# Editing a minibinder against FlgB

The target is the flagellar basal body rod protein FlgB from Actinomycetes.

Target sequence: MFDDVSSSSLRVAVAGLSARQNAIANNIANIETPGYQARKVKFEEALSSAVAHGQSPSTVSPSVQNSLEPTRLNGSNVNLDEETLSHIDTTMRYQLAIRALDGKYSLIRDAIKGA

Starting binder sequence: SEEGMRLFKKNLKIQQKELAVMNKALEALAEGDIEAMKKVVGEWKDILKDFKELEEEAKDFPDIKAGTEANIAMVADFIKQLTEKVKRDSQ

Folding the sequences together gives this model.
């Protein structure tokens, strides 16, 4: 079938970008929450390293780290400008990854029609 | 602005729902589960409605509107593709 590195990497990317978008949404929702520590989701370096070392992309899980951004007066360290930029970048990457994965699914999964 | 932030947060909430539905779609496709696919189509139609309502609210906020339009196009395309697959697999 299509159990190649490209398809596995796209699935991992979709999962990682989804987790990142959820973290961004939660960070922004809590920008006024006293003492809130923003969370950052990372996965791209681990994915690239796994592929470079011949490891399956499926072994990669997104990591969650506390943000090092300076605290606001209320003790929250949500940086709206940074979260907004991350949101734009994550949304674009998510949409590209989904379209790439859909292309693979449509071509392969549409085998009933002989596509 | 306060209205821009409200619309931005609304967009993020709709996206959280869409992400959950996409996970269900990928599982349904992997398992060939036609009933799950039908359910996903219905859920995506609800999400599409939410994004269209947001698009109208965001007429004066070009960046939010543009992002919402991209999400509408993506969801509409997946609704079309999954609906066609359900019809074919149900024959």

All structures and binding outcomes here are computed, not measured.

## Helix 3 and the target's C-terminal region

Q: Would the binder edit R88M be worth keeping?

A: Not especially; predicted binding barely changes. Arg88 in helix 3 has no steady target contact, and methionine only grazes target Arg109. Binder Gln16 gains a hydrogen bond to target Asn26, without evident benefit. The starting design stays.

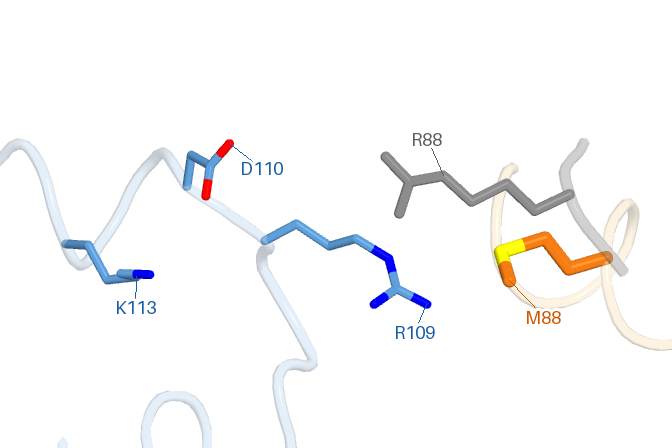
R88M near target Arg109, Asp110 and Lys113, with the old side chain gray, the new one orange and target residues blue. These views use one predicted model apiece and draw its polar contacts as dashes; some don't hold up in repeat predictions, and the text doesn't count them.

Q: Could Q81E boost affinity?

A: Yes, predicted binding improves. Binder Gln81 only brushes target Ser106, whereas glutamate rests against target Ile108. That packing may outweigh the drawback of a negative charge near target Asp102. This candidate becomes the best design so far.

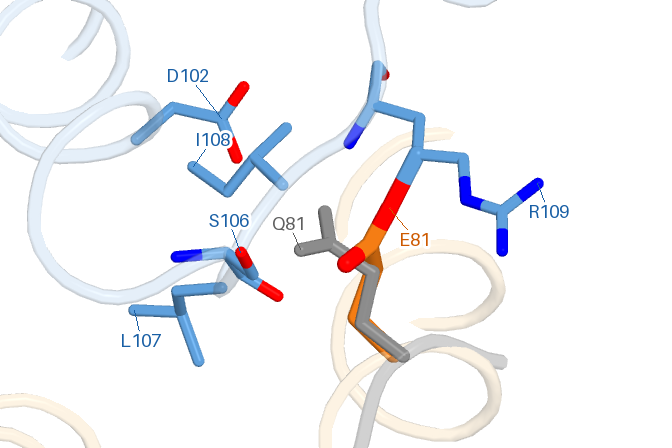
Q81E with target Asp102, Ser106, Leu107, Ile108 and Arg109.

## Side chains along helices 1 and 3

Q: Does L26Y + N71Y improve binding, or is it a liability?

A: It is a severe predicted liability. Leu26 in binder helix 1 lies against target Leu101, and Asn71 in helix 3 grazes target Gln95. With both tyrosines, the binder cannot be placed reliably. The rings may crowd the interface, but neither edit can be blamed individually.

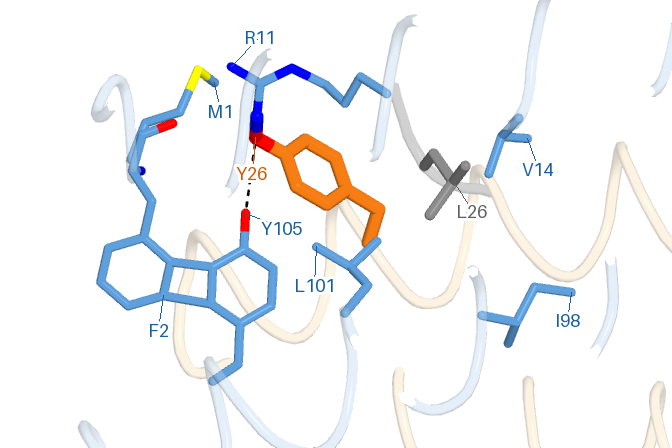
L26Y with target Met1, Phe2, Arg11, Val14, Ile98, Leu101 and Tyr105.

Q: If L29N were adopted, would it be worth keeping?

A: No, computed binding falls steeply. Leu29 in helix 1 meets target Leu107, and the candidate has no dependable bound pose. In this arrangement, a polar amide is probably a poor partner for that leucine.

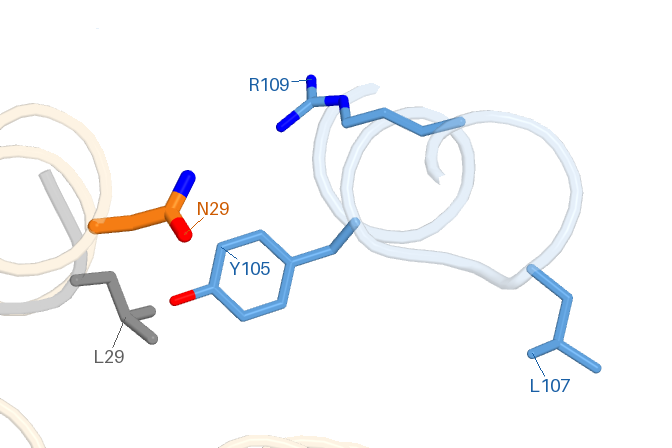
L29N with target Tyr105, Leu107 and Arg109.

Q: Could F78L strengthen binding?

A: No, it is predicted to weaken binding greatly. Phe78 in helix 3 nestles against target Ile98 and Ile108, and with leucine the pose becomes uncertain. The smaller side chain may fail to span both isoleucines in this design.

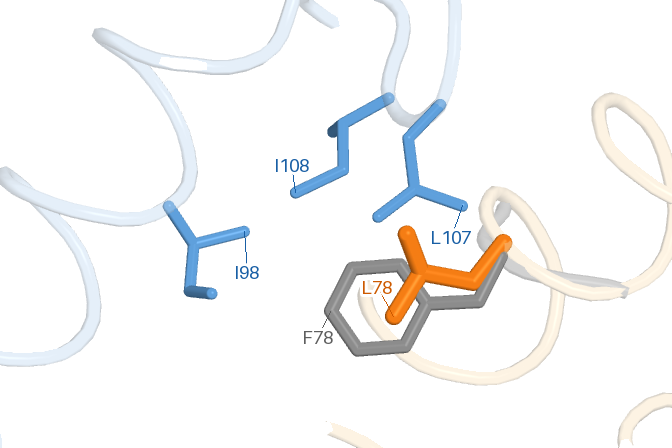
F78L laid onto the earlier pose, with target Ile98, Leu107 and Ile108.

Q: Does E18L + F78L help or hurt?

A: It hurts predicted binding. The candidate replaces binder Glu18, which skims target Tyr94 from helix 1, along with the Phe78 ring, and again no reliable pose emerges. The decline is milder than with F78L alone, which the contacts do not explain.

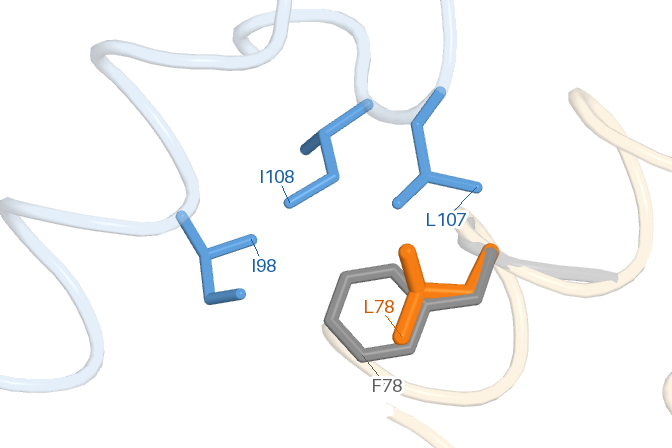
F78L overlaid on the earlier pose, beside target Ile98, Leu107 and Ile108.

Q: Would F8D be worth adopting?

A: No, modelled binding drops sharply. Phe8 in helix 1 sits against target Ile28 and His87, and aspartate leaves no trustworthy pose. A short, charged side chain presumably cannot replace the ring's broad nonpolar surface.

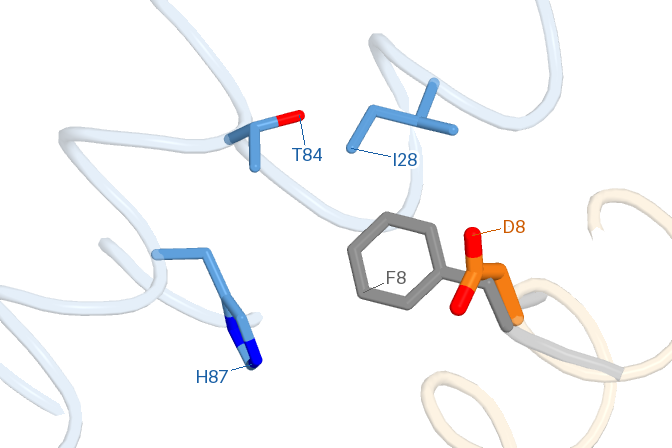
F8D laid onto the earlier pose, with target Ile28, Thr84 and His87.

Q: Could Q16L + E18L raise affinity?

A: No, expected affinity is far lower, and the pose is uncertain. Gln16 in helix 1 hydrogen-bonds to target Asn22 and touches target Ala25, while binder Glu18 only skims target Tyr94. Leucine cannot make that hydrogen bond, a plausible cost, although Q16L is not tested alone.

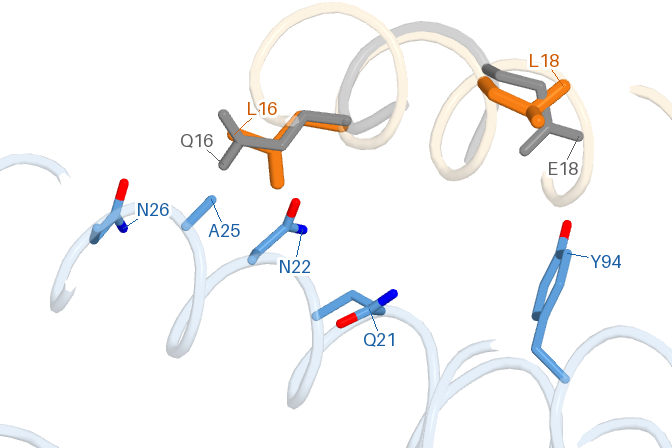
Q16L + E18L laid onto the earlier pose, with target Gln21, Asn22, Ala25, Asn26 and Tyr94.

## The two ends of helix 3

Q: Is R88N an improvement or a liability?

A: Neither; it is predicted to be about neutral. Like arginine, asparagine at binder position 88 finds no lasting partner, so there seems little to gain or lose. Arg88 stays.

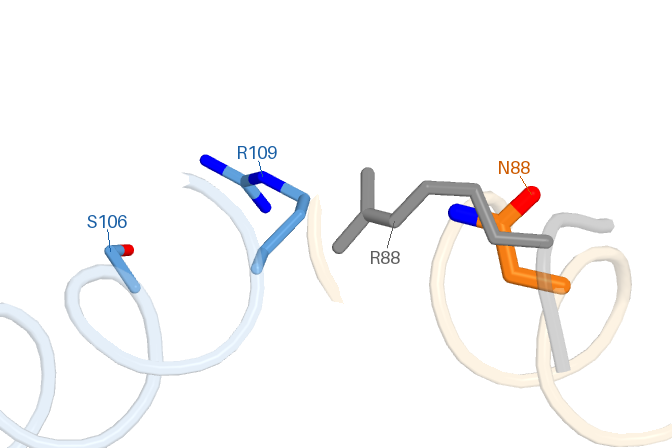
R88N with target Ser106 and Arg109.

Q: If G67E were adopted, would it be worth keeping?

A: Yes, computed binding improves. Binder Gly67 makes no steady contact, whereas glutamate both leans on target His87 and hydrogen-bonds to it. A carboxylate is a good acceptor for a histidine NH, which probably explains the gain. The best design so far now carries G67E + Q81E.

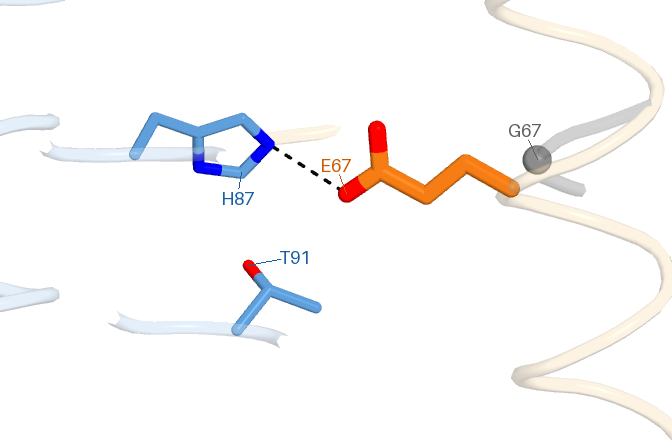
G67E with target His87 and Thr91.

## Around target Ile98 to Arg109

Q: Could L29N boost affinity with Glu67 in place?

A: No, predicted binding stays about level. Binder Leu29 now lies against target Tyr105, and asparagine trades that contact for target Ser106, while binder Phe78 picks up target Leu107. These contacts may compensate, or Glu67 may steady the complex. The edit is not kept, but it shows how an effect can depend on the rest of the design.

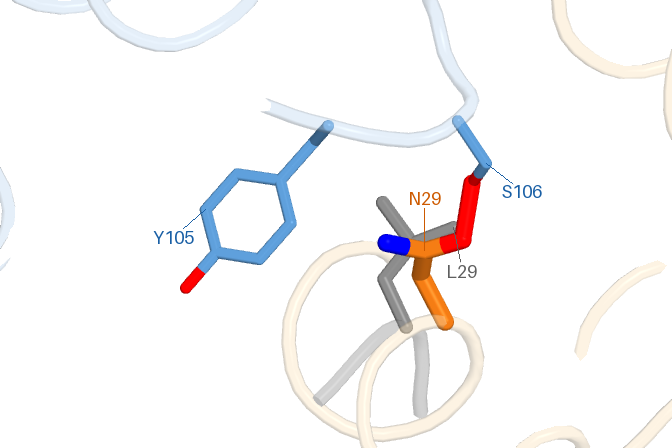
L29N with target Tyr105 and Ser106.

Q: Does F78N + E81Q improve binding, or is it a liability?

A: It improves predicted binding. Binder Phe78 touches target Ile98 and Asp102, while Asn78 has no steady contact. Binder Glu81 forms a salt bridge with target Arg109 but lies near the negative Asp102; restoring glutamine gives up the bridge, removes the like charge and still packs against Arg109.

Relief of repulsion may help, but neither edit is isolated here, and the contacts do not explain why Phe78 is now dispensable. The best design so far becomes G67E + F78N.

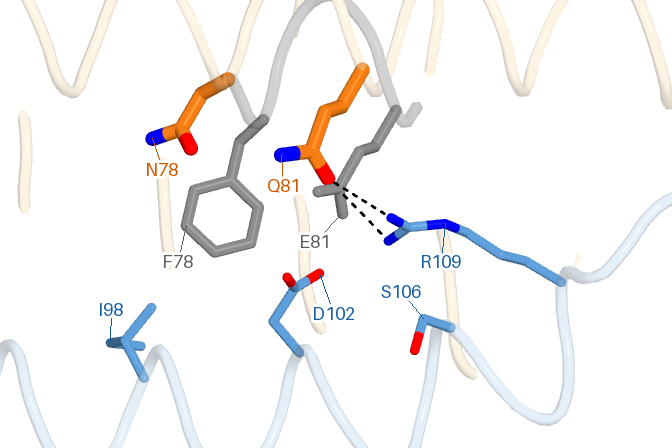
F78N + E81Q with target Ile98, Asp102, Ser106 and Arg109.

## Helix 1 and the loop before helix 3

Q: Would K9L + L12F be worth keeping?

A: No, predicted binding declines severely, with no credible pose. Binder Lys9 lies along target Ile28 and Ala29, and binder Leu12 fits among target Ala25, Ile28 and His87. Phenylalanine may overfill that space, though losing the lysine could also matter.

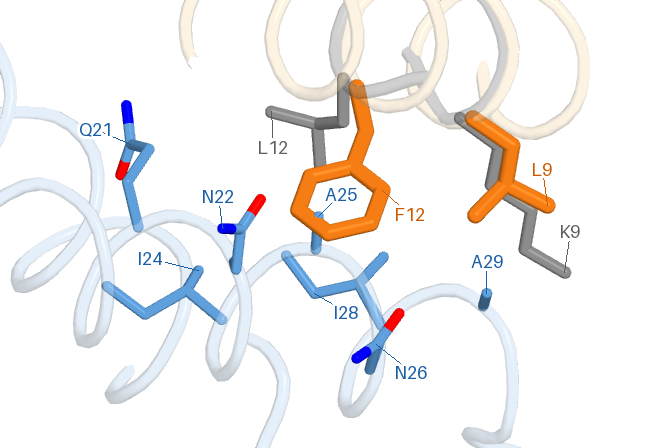
K9L + L12F laid onto the earlier pose, with target residues including Ile24, Ala25, Ile28 and Ala29.

Q: Could E18Q strengthen binding?

A: No, it reduces computed binding. Neither side chain at binder position 18 has a steady target contact, yet binder Glu67 loses its packing against target His87. The effect appears indirect, and the local contacts do not account for it.

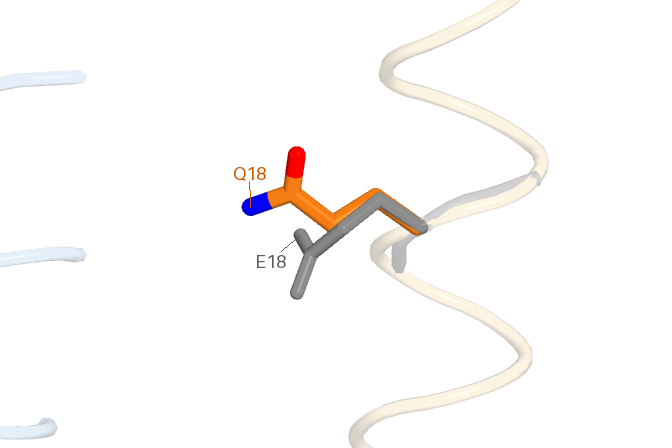
E18Q, with no target residue close enough to be drawn.

Q: Does A30K help or hurt?

A: It is predicted to hurt badly. Binder Ala30 has no regular partner, whereas lysine presses against target Arg11 and the pose shifts. Repulsion between the two positive charges is a likely cause.

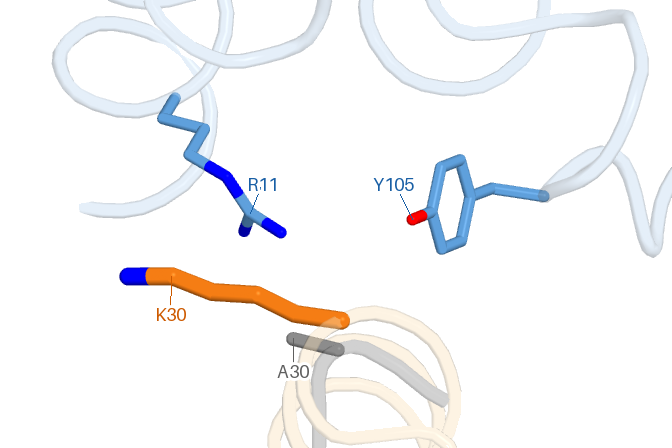
A30K with target Arg11 and Tyr105.

Q: If L12Y were adopted, would it be worth keeping?

A: No, modelled binding is far weaker, and the binder has no reliable placement. The space that binder Leu12 fills among target Ala25, Ile28 and His87 seems too tight for an aromatic ring. That reading also fits the candidate containing L12F.

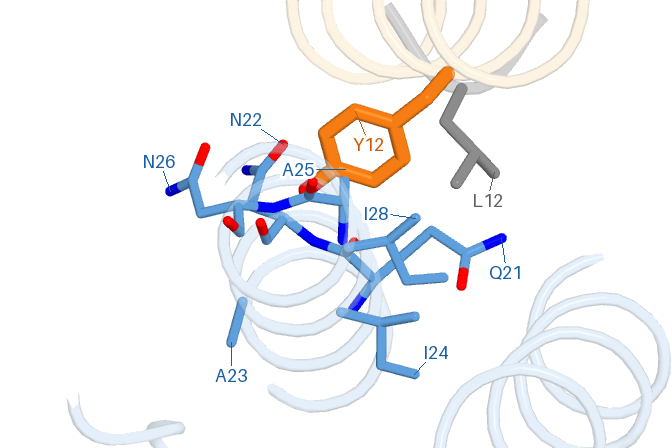
L12Y laid onto the earlier pose, with target Gln21 through Asn26 and Ile28.

Q: Could L29N + F61Y boost affinity?

A: No, predicted affinity falls. Binder Leu29 now lacks a steady contact, and asparagine only brushes target Tyr105 and Leu107. Position 61, in a binder loop, has no lasting target contact with either ring. The contacts neither explain the loss nor assign it to one edit.

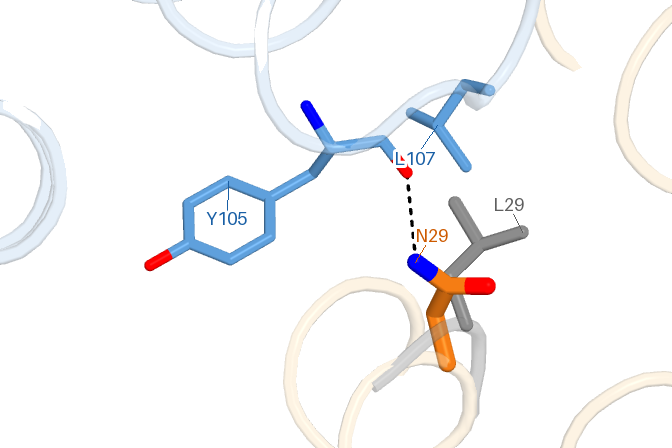
L29N with target Tyr105 and Leu107.

## The whole interface

The best design overall differs from the start by G67E + F78N, with position 81 back to glutamine. It is predicted to bind far better than the start, and its interface is modelled with confidence.

Final binder sequence: SEEGMRLFKKNLKIQQKELAVMNKALEALAEGDIEAMKKVVGEWKDILKDFKELEEEAKDFPDIKAETEANIAMVADNIKQLTEKVKRDSQ

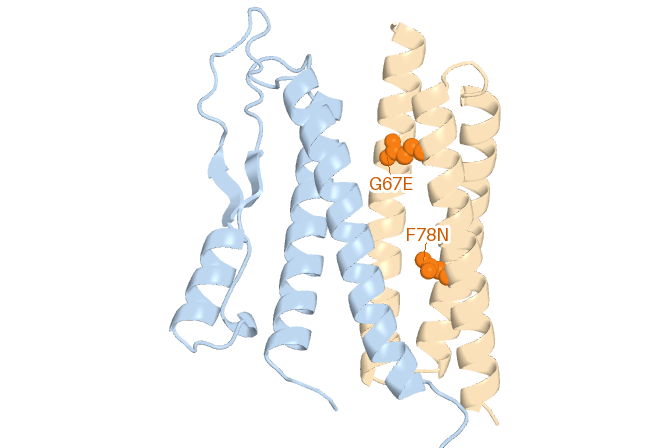
The final complex, with the target pale blue, the binder pale orange and side chains that differ from the start as orange spheres.

The predictions favor a largely nonpolar face on binder helix 1. Aromatic Phe8 and aliphatic Leu12 share target Ile28 and His87, with binder Lys9 alongside. Binder Met5, Leu19, Met22 and Leu26 extend this face to target Leu80, Tyr94, Ile98 and Tyr105, respectively. The amides of binder Gln15 and Gln16 hydrogen-bond to target Gln21 and Asn26. Binder positions 5, 15, 19 and 22 are never edited, so their roles rest on modelled contacts alone.

On helix 3, the predictions favor glutamate at 67 to engage target His87, and the neutral amides Asn78 and Gln81 as a pair, with Gln81 against target Arg109. Binder Arg88 touches target Ala111 in the final model, though earlier candidates tolerate methionine or asparagine there.

They disfavor aspartate at binder position 8, an aromatic ring at 12, lysine at 30 near target Arg11, paired tyrosines at 26 and 71, and paired leucines at 16 and 18. They also favor keeping Glu18, despite its lack of a steady contact. Leucine at 78 fares poorly where tried, and asparagine at 29 is at best neutral, so edits at these positions are best judged in the design that will carry them.